Engineer: The target is an Mga helix-turn-helix domain-containing protein from Eubacteriales: MTDKNLLMYYMAKKNLNNNGLARVLGISVSSLYRKKSGISDFTRNEIQSIKKELDLNGEEVMRIFFN

The starting binder is a nanobody, numbered sequentially along its chain: EVQLVESGGGLVQAGDSLRLSCTASGRSISKLIVAWFRQAPGKEREFVSVILLSGGLRDYADSVRGRFSISADSAKNTVYLQMNSLKPEDTAVYYCAVFGDLPSSGYPAYDGNKHWGQGTQVTVSS

Co-folded model of the target and the binder:
């Protein structure tokens, strides 16, 4: 389960908006919205890309994506 | 739509304090991520501080940790940045910005990383 607010909090720390994250993941902004809302899931590759882009440690990844 | 108005900048001496304000209209800050950024001449805009009021979360860039504090007054729909022990390297234009999915009309087209106005200049002389 993705914690949308926690994800956006870490995005703000890197000045990364929804358009920027969608570009990083190679998906549309609409697709990103559905993934952040829990309508669809982030893939393993997408989670790894987010981890790298936001400079997250393992605990932070668990709190955002595996809540 | 959210609108943010920054205020509180000025010219001060090293060691002084200032408090910046960011007043929101259009939406409650209780459901938003509000951040402060700054940009010095010839440099890229850098993160300063962030607050997520609904989660009780806040954080700071390492360069300001222990000197700056971020807070909010929900009744006034206002976020504050208290800046203590100011240094010349803190000289910059300070911007507040909103992060979040603020969609209209069924598409999440809103880019929540907007600056509300021209920012507020903070100048710290040595």
């Amino acid at each position: 389960m993705t914690d949308k607010n926690l994800l956006m909090y870490y995005m703000a720390k890197k000045n990364l908006n929804n358009n920027g994250l969608a570009r990083v993941l190679g998906i549309s902004v609409s697709s990103l919205y559905r993934k952040k809302s829990g309508i669809s899931d982030f893939t393993r590759n997408e989670i790894q890309s987010i981890k790298k882009e936001l400079d997250l440690n393992g605990e932070e990844v668990m709190r955002i994506f595996f809540n | 739509e959210v609108q943010l108005v920054e205020s509180g900048g000025g010219l001060v001496q090293a060691g002084d304090s200032l408090r910046l304000s960011c007043t929101a209209s259009g939406r409650s800050i209780s459901k938003l991520i509000v951040a402060w950024f700054r940009q010095a001449p010839g440099k890229e805009r850098e993160f300063v501080s962030v607050i997520l009021l609904s989660g009780g979360l806040r954080d700071y860039a390492d360069s300001v940790r222990g000197r700056f504090s971020i807070s909010a007054d929900s009744a006034k729909n206002t976020v504050y940045l208290q800046m203590n022990s100011l240094k010349p390297e803190d000289t910059a234009v300070y911007y507040c910005a909103v992060f979040g999915d603020l969609p209209s009309s069924g598409y999440p087209a809103y880019d929540g990383n907007k600056h509300w106005g021209q920012g507020t200049q903070v100048t710290v002389s040595s």

Where do they meet?

Analyst: Mainly along the target helix bearing N5, M8, Y9, A12 and K13, the following loop at N15 to N17, and nearby Y33 and K36. All structures and binding effects here are computed predictions, not measurements. Each step is compared with the baseline, the best design so far.

Engineer: The first step changes the binder's L to K at position 57 in CDR2, plus G to D at 100 and D to K at 101 in CDR3. L57 rests on target Y9, G100 grazes M8, and D101 forms a salt bridge with K36.

Analyst: Predicted affinity is lower, and no reliable pose emerges. A lysine facing target K36 may be repelled, though any of the three could be responsible.

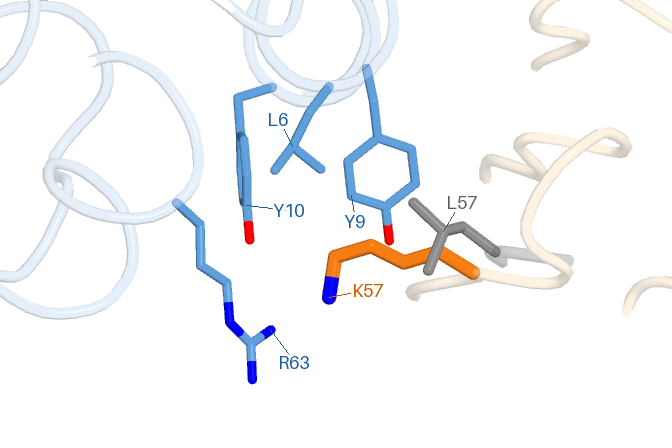
L to K at position 57 near target L6, Y9 and Y10, with the old side chain gray, the new orange and target residues blue. The close-ups each come from a single predicted structure, whose polar contacts are dashed; only those that persist from model to model count as bonds in the text.

Engineer: What about F to M at position 99 and N to L at 113, both in CDR3? F99 lies against target M11 and A12, while N113 brushes N17.

Analyst: The pair is predicted to be deleterious. The pose is uncertain; flexible methionine may be a poor replacement for a flat ring, but its effect isn't isolated.

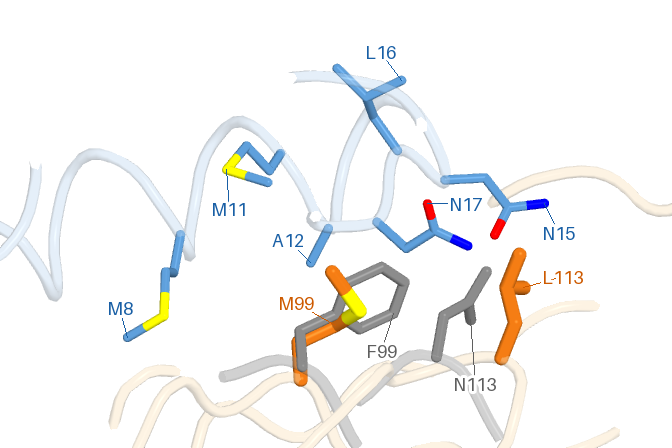
F to M at 99 and N to L at 113, near target M11, A12 and N17.

Engineer: Next come V to L at position 50 and D to Q at 59 in CDR2, with D to F at 101. V50 and D59 contact target Y9 and K13; D59 pairs with K13's charge, as D101 does with K36's.

Analyst: This is expected to be a much weaker binder, with no dependable pose. Removing both acids from a lysine-bearing surface is a plausible cause.

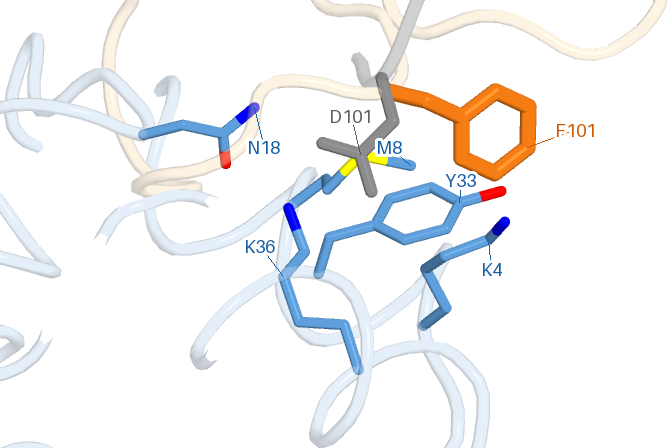
D to F at 101, overlaid on the earlier pose near target K4 and K36.

Engineer: And Y to R at position 110 in CDR3, where the tyrosine skims target N18?

Analyst: It scores above the baseline and is carried forward. The arginine finds no lasting partner, and binder D59 loses its backbone hydrogen bond to target Y9, so the contacts don't explain the gain.

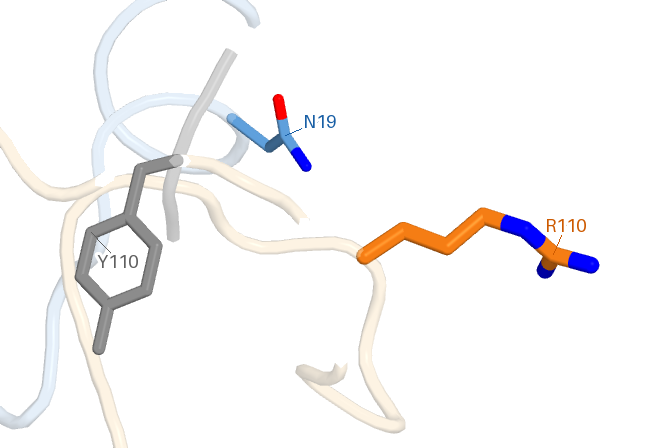
Y to R at 110 near target N19, with the old binder overlaid on the new pose.

Engineer: D111 in CDR3 hydrogen-bonds to target N17. What does D to L at position 111 do?

Analyst: It makes the design less likely to bind, by the model. Leucine makes no stable contact, although binder D59 regains its bond to target Y9. An exposed greasy side chain may suit this polar edge poorly.

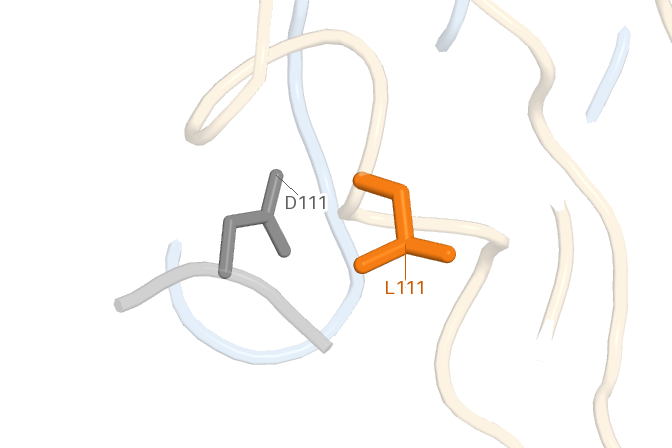
D to L at 111, with the old binder overlaid on the new pose and no target residue close enough to draw.

Engineer: Consider F to L at position 99 with D to L at 101. In this baseline F99 touches target A12, and D101's salt bridge is with K4.

Analyst: Predicted affinity is far lower. No trustworthy pose remains, and losing the ring, the charge or both could account for it.

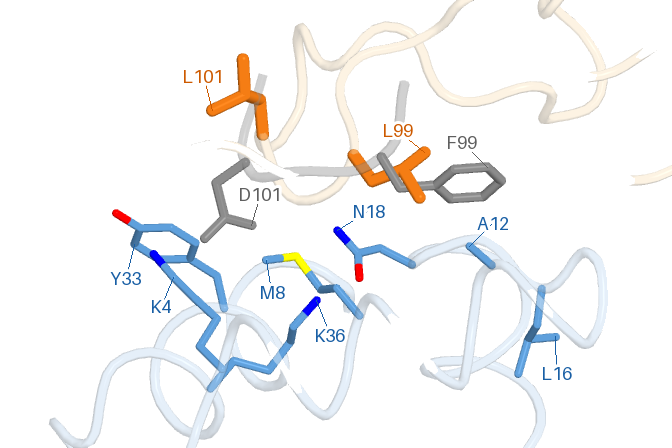
F to L at 99 and D to L at 101, near target K4, M8 and A12.

Engineer: How about V to M at position 50, R to S at 110 and K to Q at 114? V50 meets target Y9 and K13, R110 has no regular partner, and K114 in CDR3 hydrogen-bonds to N15.

Analyst: That scores below the baseline. The pose moves: M50 keeps Y9 but loses K13, S110 grazes N18 and Y33, and Q114 only brushes M8. Binder F37 also leaves target N15. The loosened hold on N15 may matter, but the causes can't be separated.

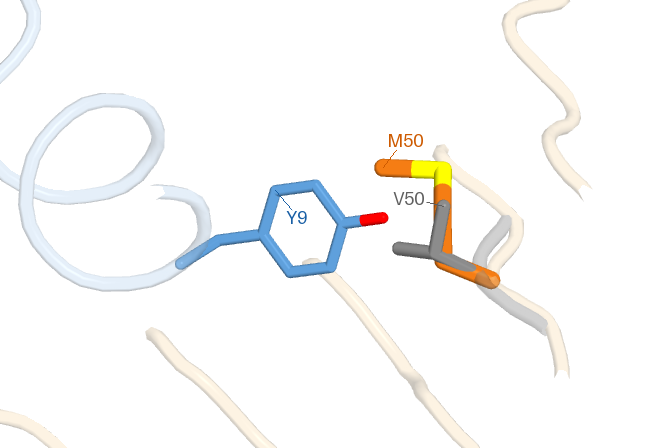
V to M at 50 beside target Y9, with the old binder overlaid on the new pose.

Engineer: Take K to Y at position 114 alone, replacing the lysine bonded to target N15.

Analyst: The substitution is predicted to be deleterious. Tyrosine leans on target A12 and hydrogen-bonds to its backbone, while binder F99 gains M8. These apparently don't make up for the lost bond or the ring's bulk.

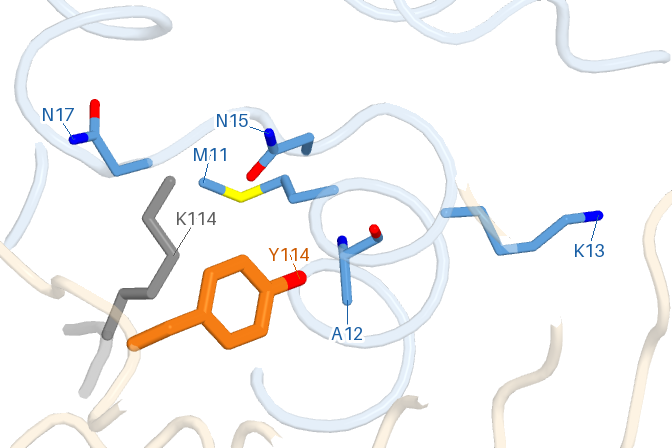
K to Y at 114, near target A12, N15 and N17.

Engineer: What of F to W at position 99, where the ring sits against target A12?

Analyst: This is expected to be a stronger binder and becomes the baseline. Tryptophan keeps A12, reaches N15 and hydrogen-bonds to the backbone of L16. Its larger ring carries an NH donor that phenylalanine lacks, which probably suits the end of this helix.

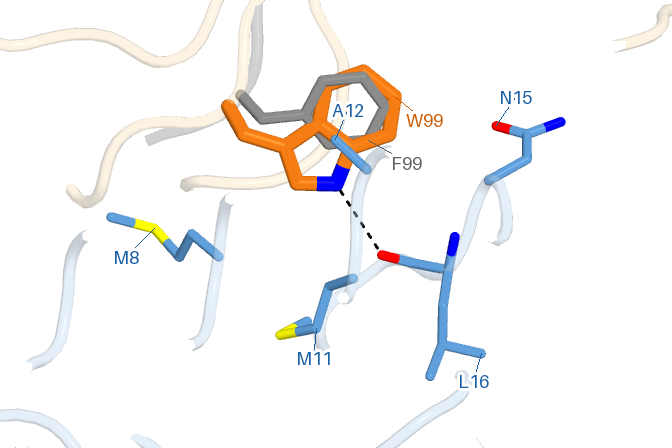
F to W at 99, near target A12, N15 and L16.

Engineer: Now I to V at position 33 in CDR1, with G to T at 100. I33 contacts target M8 and Y9, and G100 just reaches M8.

Analyst: Predicted affinity is higher, so both are kept. Each retains its contacts, while binder W99 gains target M8 and binder D111 makes a backbone hydrogen bond to target N17. CDR3 may settle more snugly, though neither substitution can claim the credit alone.

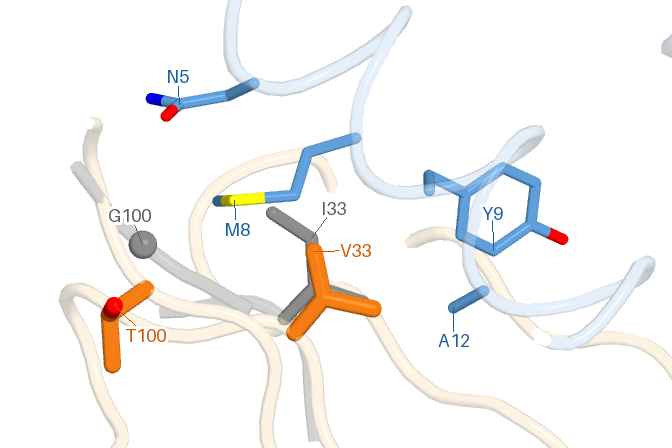
I to V at 33 and G to T at 100, near target M8 and Y9.

Engineer: A109 in CDR3 has no consistent target contact. What happens with A to L at position 109?

Analyst: It is predicted to be neutral, and alanine stays. Leucine doesn't engage the target either, which likely explains the indifference.

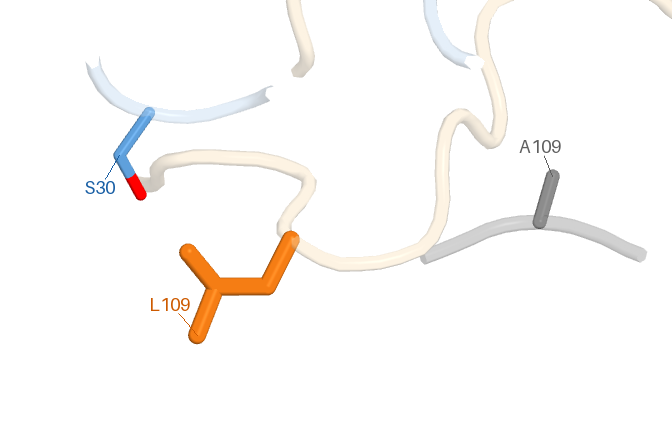
A to L at 109 near target S30, with the old binder overlaid on the new pose.

Engineer: And V to L at position 50 by itself, where valine nestles against target Y9 and K13?

Analyst: The design is less likely to bind, by the model. Leucine keeps both contacts and adds A12, but the longer side chain may crowd a space that valine already fills.

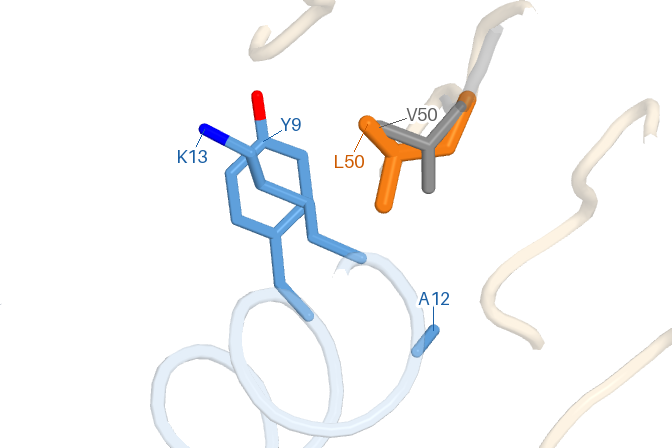
V to L at 50, near target Y9, A12 and K13.

Engineer: T100 lightly touches target M8. What about T to A at position 100?

Analyst: It scores level with the baseline and isn't adopted. Alanine still grazes M8, and binder D101 and N113 gain hydrogen bonds to target N18. Threonine's hydroxyl and branch seem dispensable.

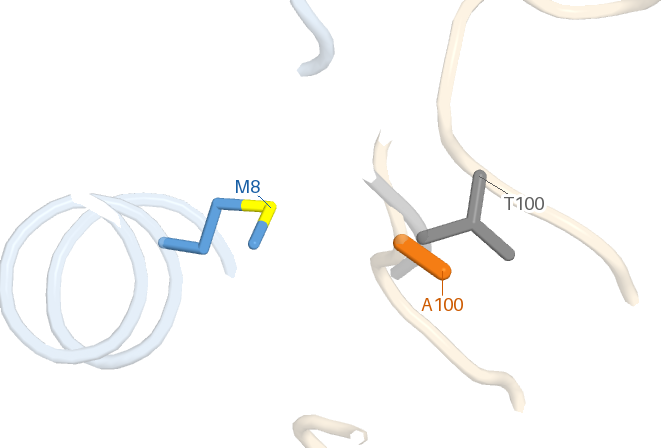
T to A at 100, beside target M8.

Engineer: Then D to G at position 111, whose bond to target N17 is now a backbone one?

Analyst: Predicted affinity is about the same, so aspartate remains. Glycine only skims N17. The acid thus looks unnecessary, suggesting that leucine's earlier penalty reflects bulk or greasiness.

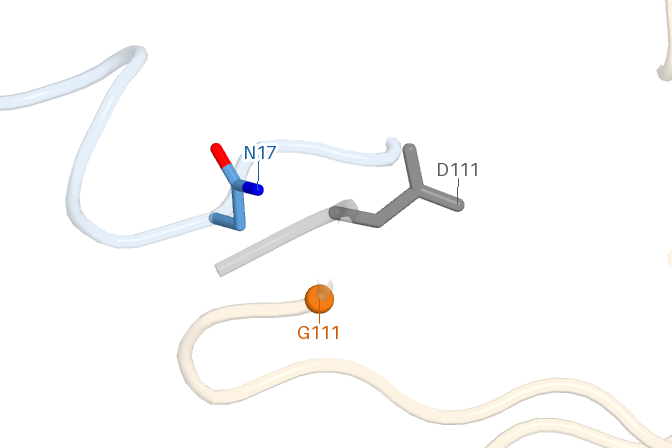
D to G at 111, beside target N17.

Engineer: How does V to F at position 50 fare, again replacing the valine against target Y9 and K13?

Analyst: It is expected to be a far weaker binder. No credible pose appears. Together with the leucine result, this suggests a tight space with no room for a ring.

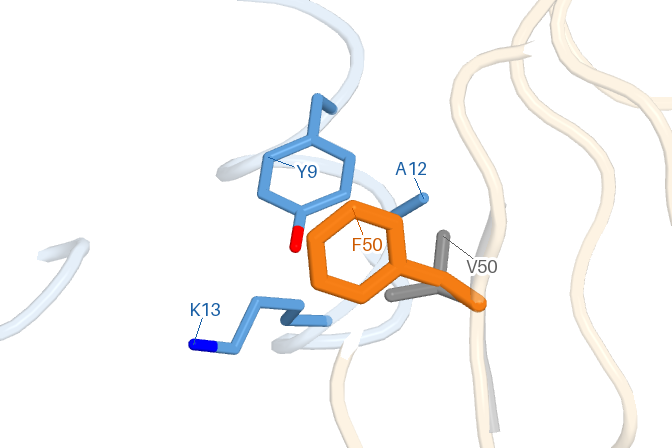
V to F at 50, overlaid on the earlier pose near target Y9, A12 and K13.

Engineer: Another step pairs L to I at position 52 in CDR2 with P to Q at 103 in CDR3. L52 contacts target N5 and Y9, and P103 brushes Y33.

Analyst: It scores far below the baseline. I52 adds L6 and Q103 has no steady partner, but the binder shifts, and its V33, F37 and F47 lose target Y9, N15 and K13 respectively. Altered branching or the loss of proline's rigidity could be unseating it.

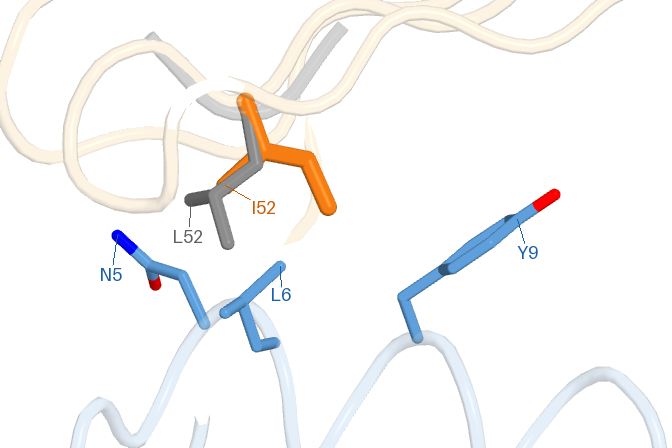
L to I at 52 near target N5, L6 and Y9, with the old binder overlaid on the new pose.

Engineer: What about W to F at position 99, L to F at 102 and K to V at 114, all in CDR3? W99 touches target M8, A12, N15 and L16, L102 rests on Y33, and K114 engages N15 and N17.

Analyst: The combination is predicted to be neutral and isn't kept. F99 holds M8 and A12, F102 grazes Y33, and V114 retains N17, but the hydrogen bonds to L16 and N15 go. New contacts from binder F47 to target A12 and binder Y107 to target S30 may compensate.

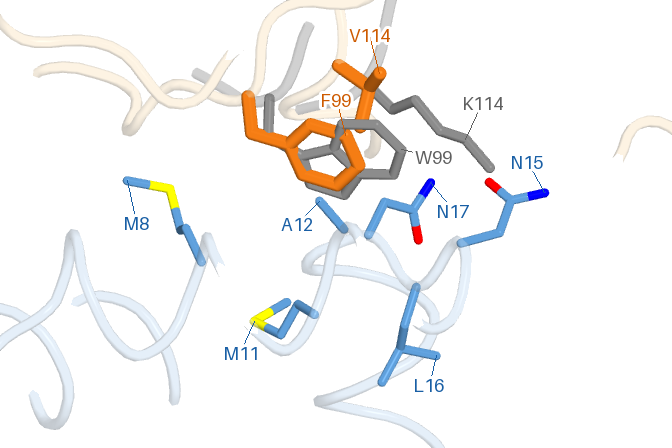
W to F at 99 and K to V at 114, near target A12, N15, L16 and N17.

Engineer: And G to H at position 55 and R to S at 58 in CDR2, plus A to L at 109? G55 and A109 have no lasting contacts, while R58 makes a backbone hydrogen bond to target Y9.

Analyst: Predicted affinity is higher, and all three are carried forward. H55 hydrogen-bonds to target D3 and lies against L6, which binder L52 now reaches too. S58 keeps the backbone bond, and L109 remains unengaged. Histidine's added reach is a plausible reason, though no variant isolates it.

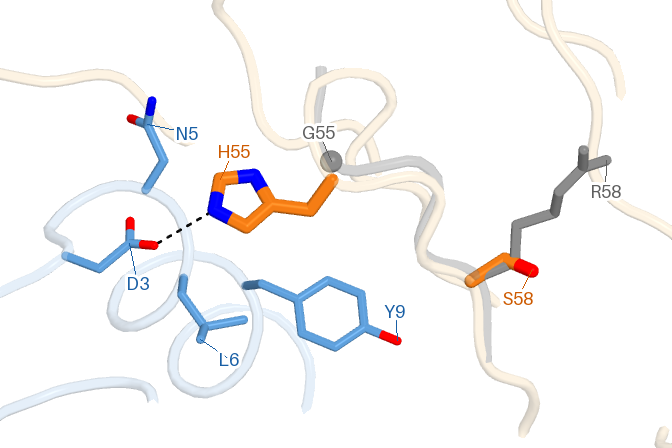
G to H at 55 and R to S at 58, near target D3, L6 and Y9.

Engineer: Which design is best overall?

Analyst: That last one, which has a confidently modelled interface and is expected to be a much stronger binder than the start: EVQLVESGGGLVQAGDSLRLSCTASGRSISKLVVAWFRQAPGKEREFVSVILLSHGLSDYADSVRGRFSISADSAKNTVYLQMNSLKPEDTAVYYCAVWTDLPSSGYPLRDGNKHWGQGTQVTVSS

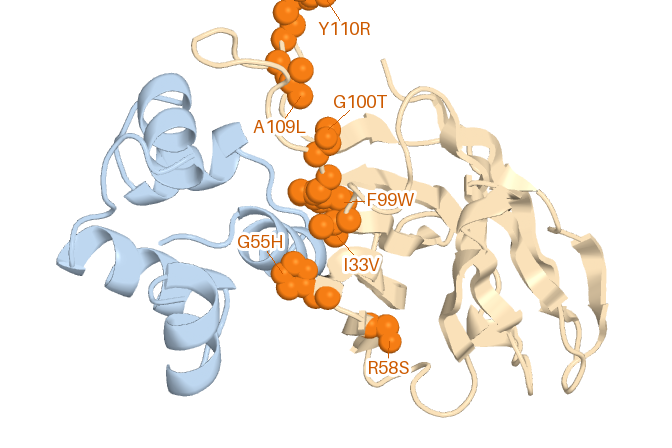
The final complex, with the target pale blue, the binder pale orange and side chains that differ from the start as orange spheres.

Engineer: So what does this target want from a binder?

Analyst: The predictions favor compact hydrophobic side chains at binder positions 33, 50, 52 and 57 around target Y9, with framework F47 against target K13 and framework F37 and W116 against N15. They favor an aromatic residue at 99, with tryptophan preferred in the direct comparison.

Around that core, binder D59 and D101 pair with target K13 and K4, binder N113 and K114 bond to target N18 and N15, and binder H55 reaches target D3. R110 is favored for unclear reasons, while 100 and 109 tolerate some variation.

The predictions argue against enlarging V50, leucine at 111 and tyrosine at 114. From combined substitutions only, they also caution against removing the acids at 59 and 101, losing the ring at 99, or changing L52 and P103 together.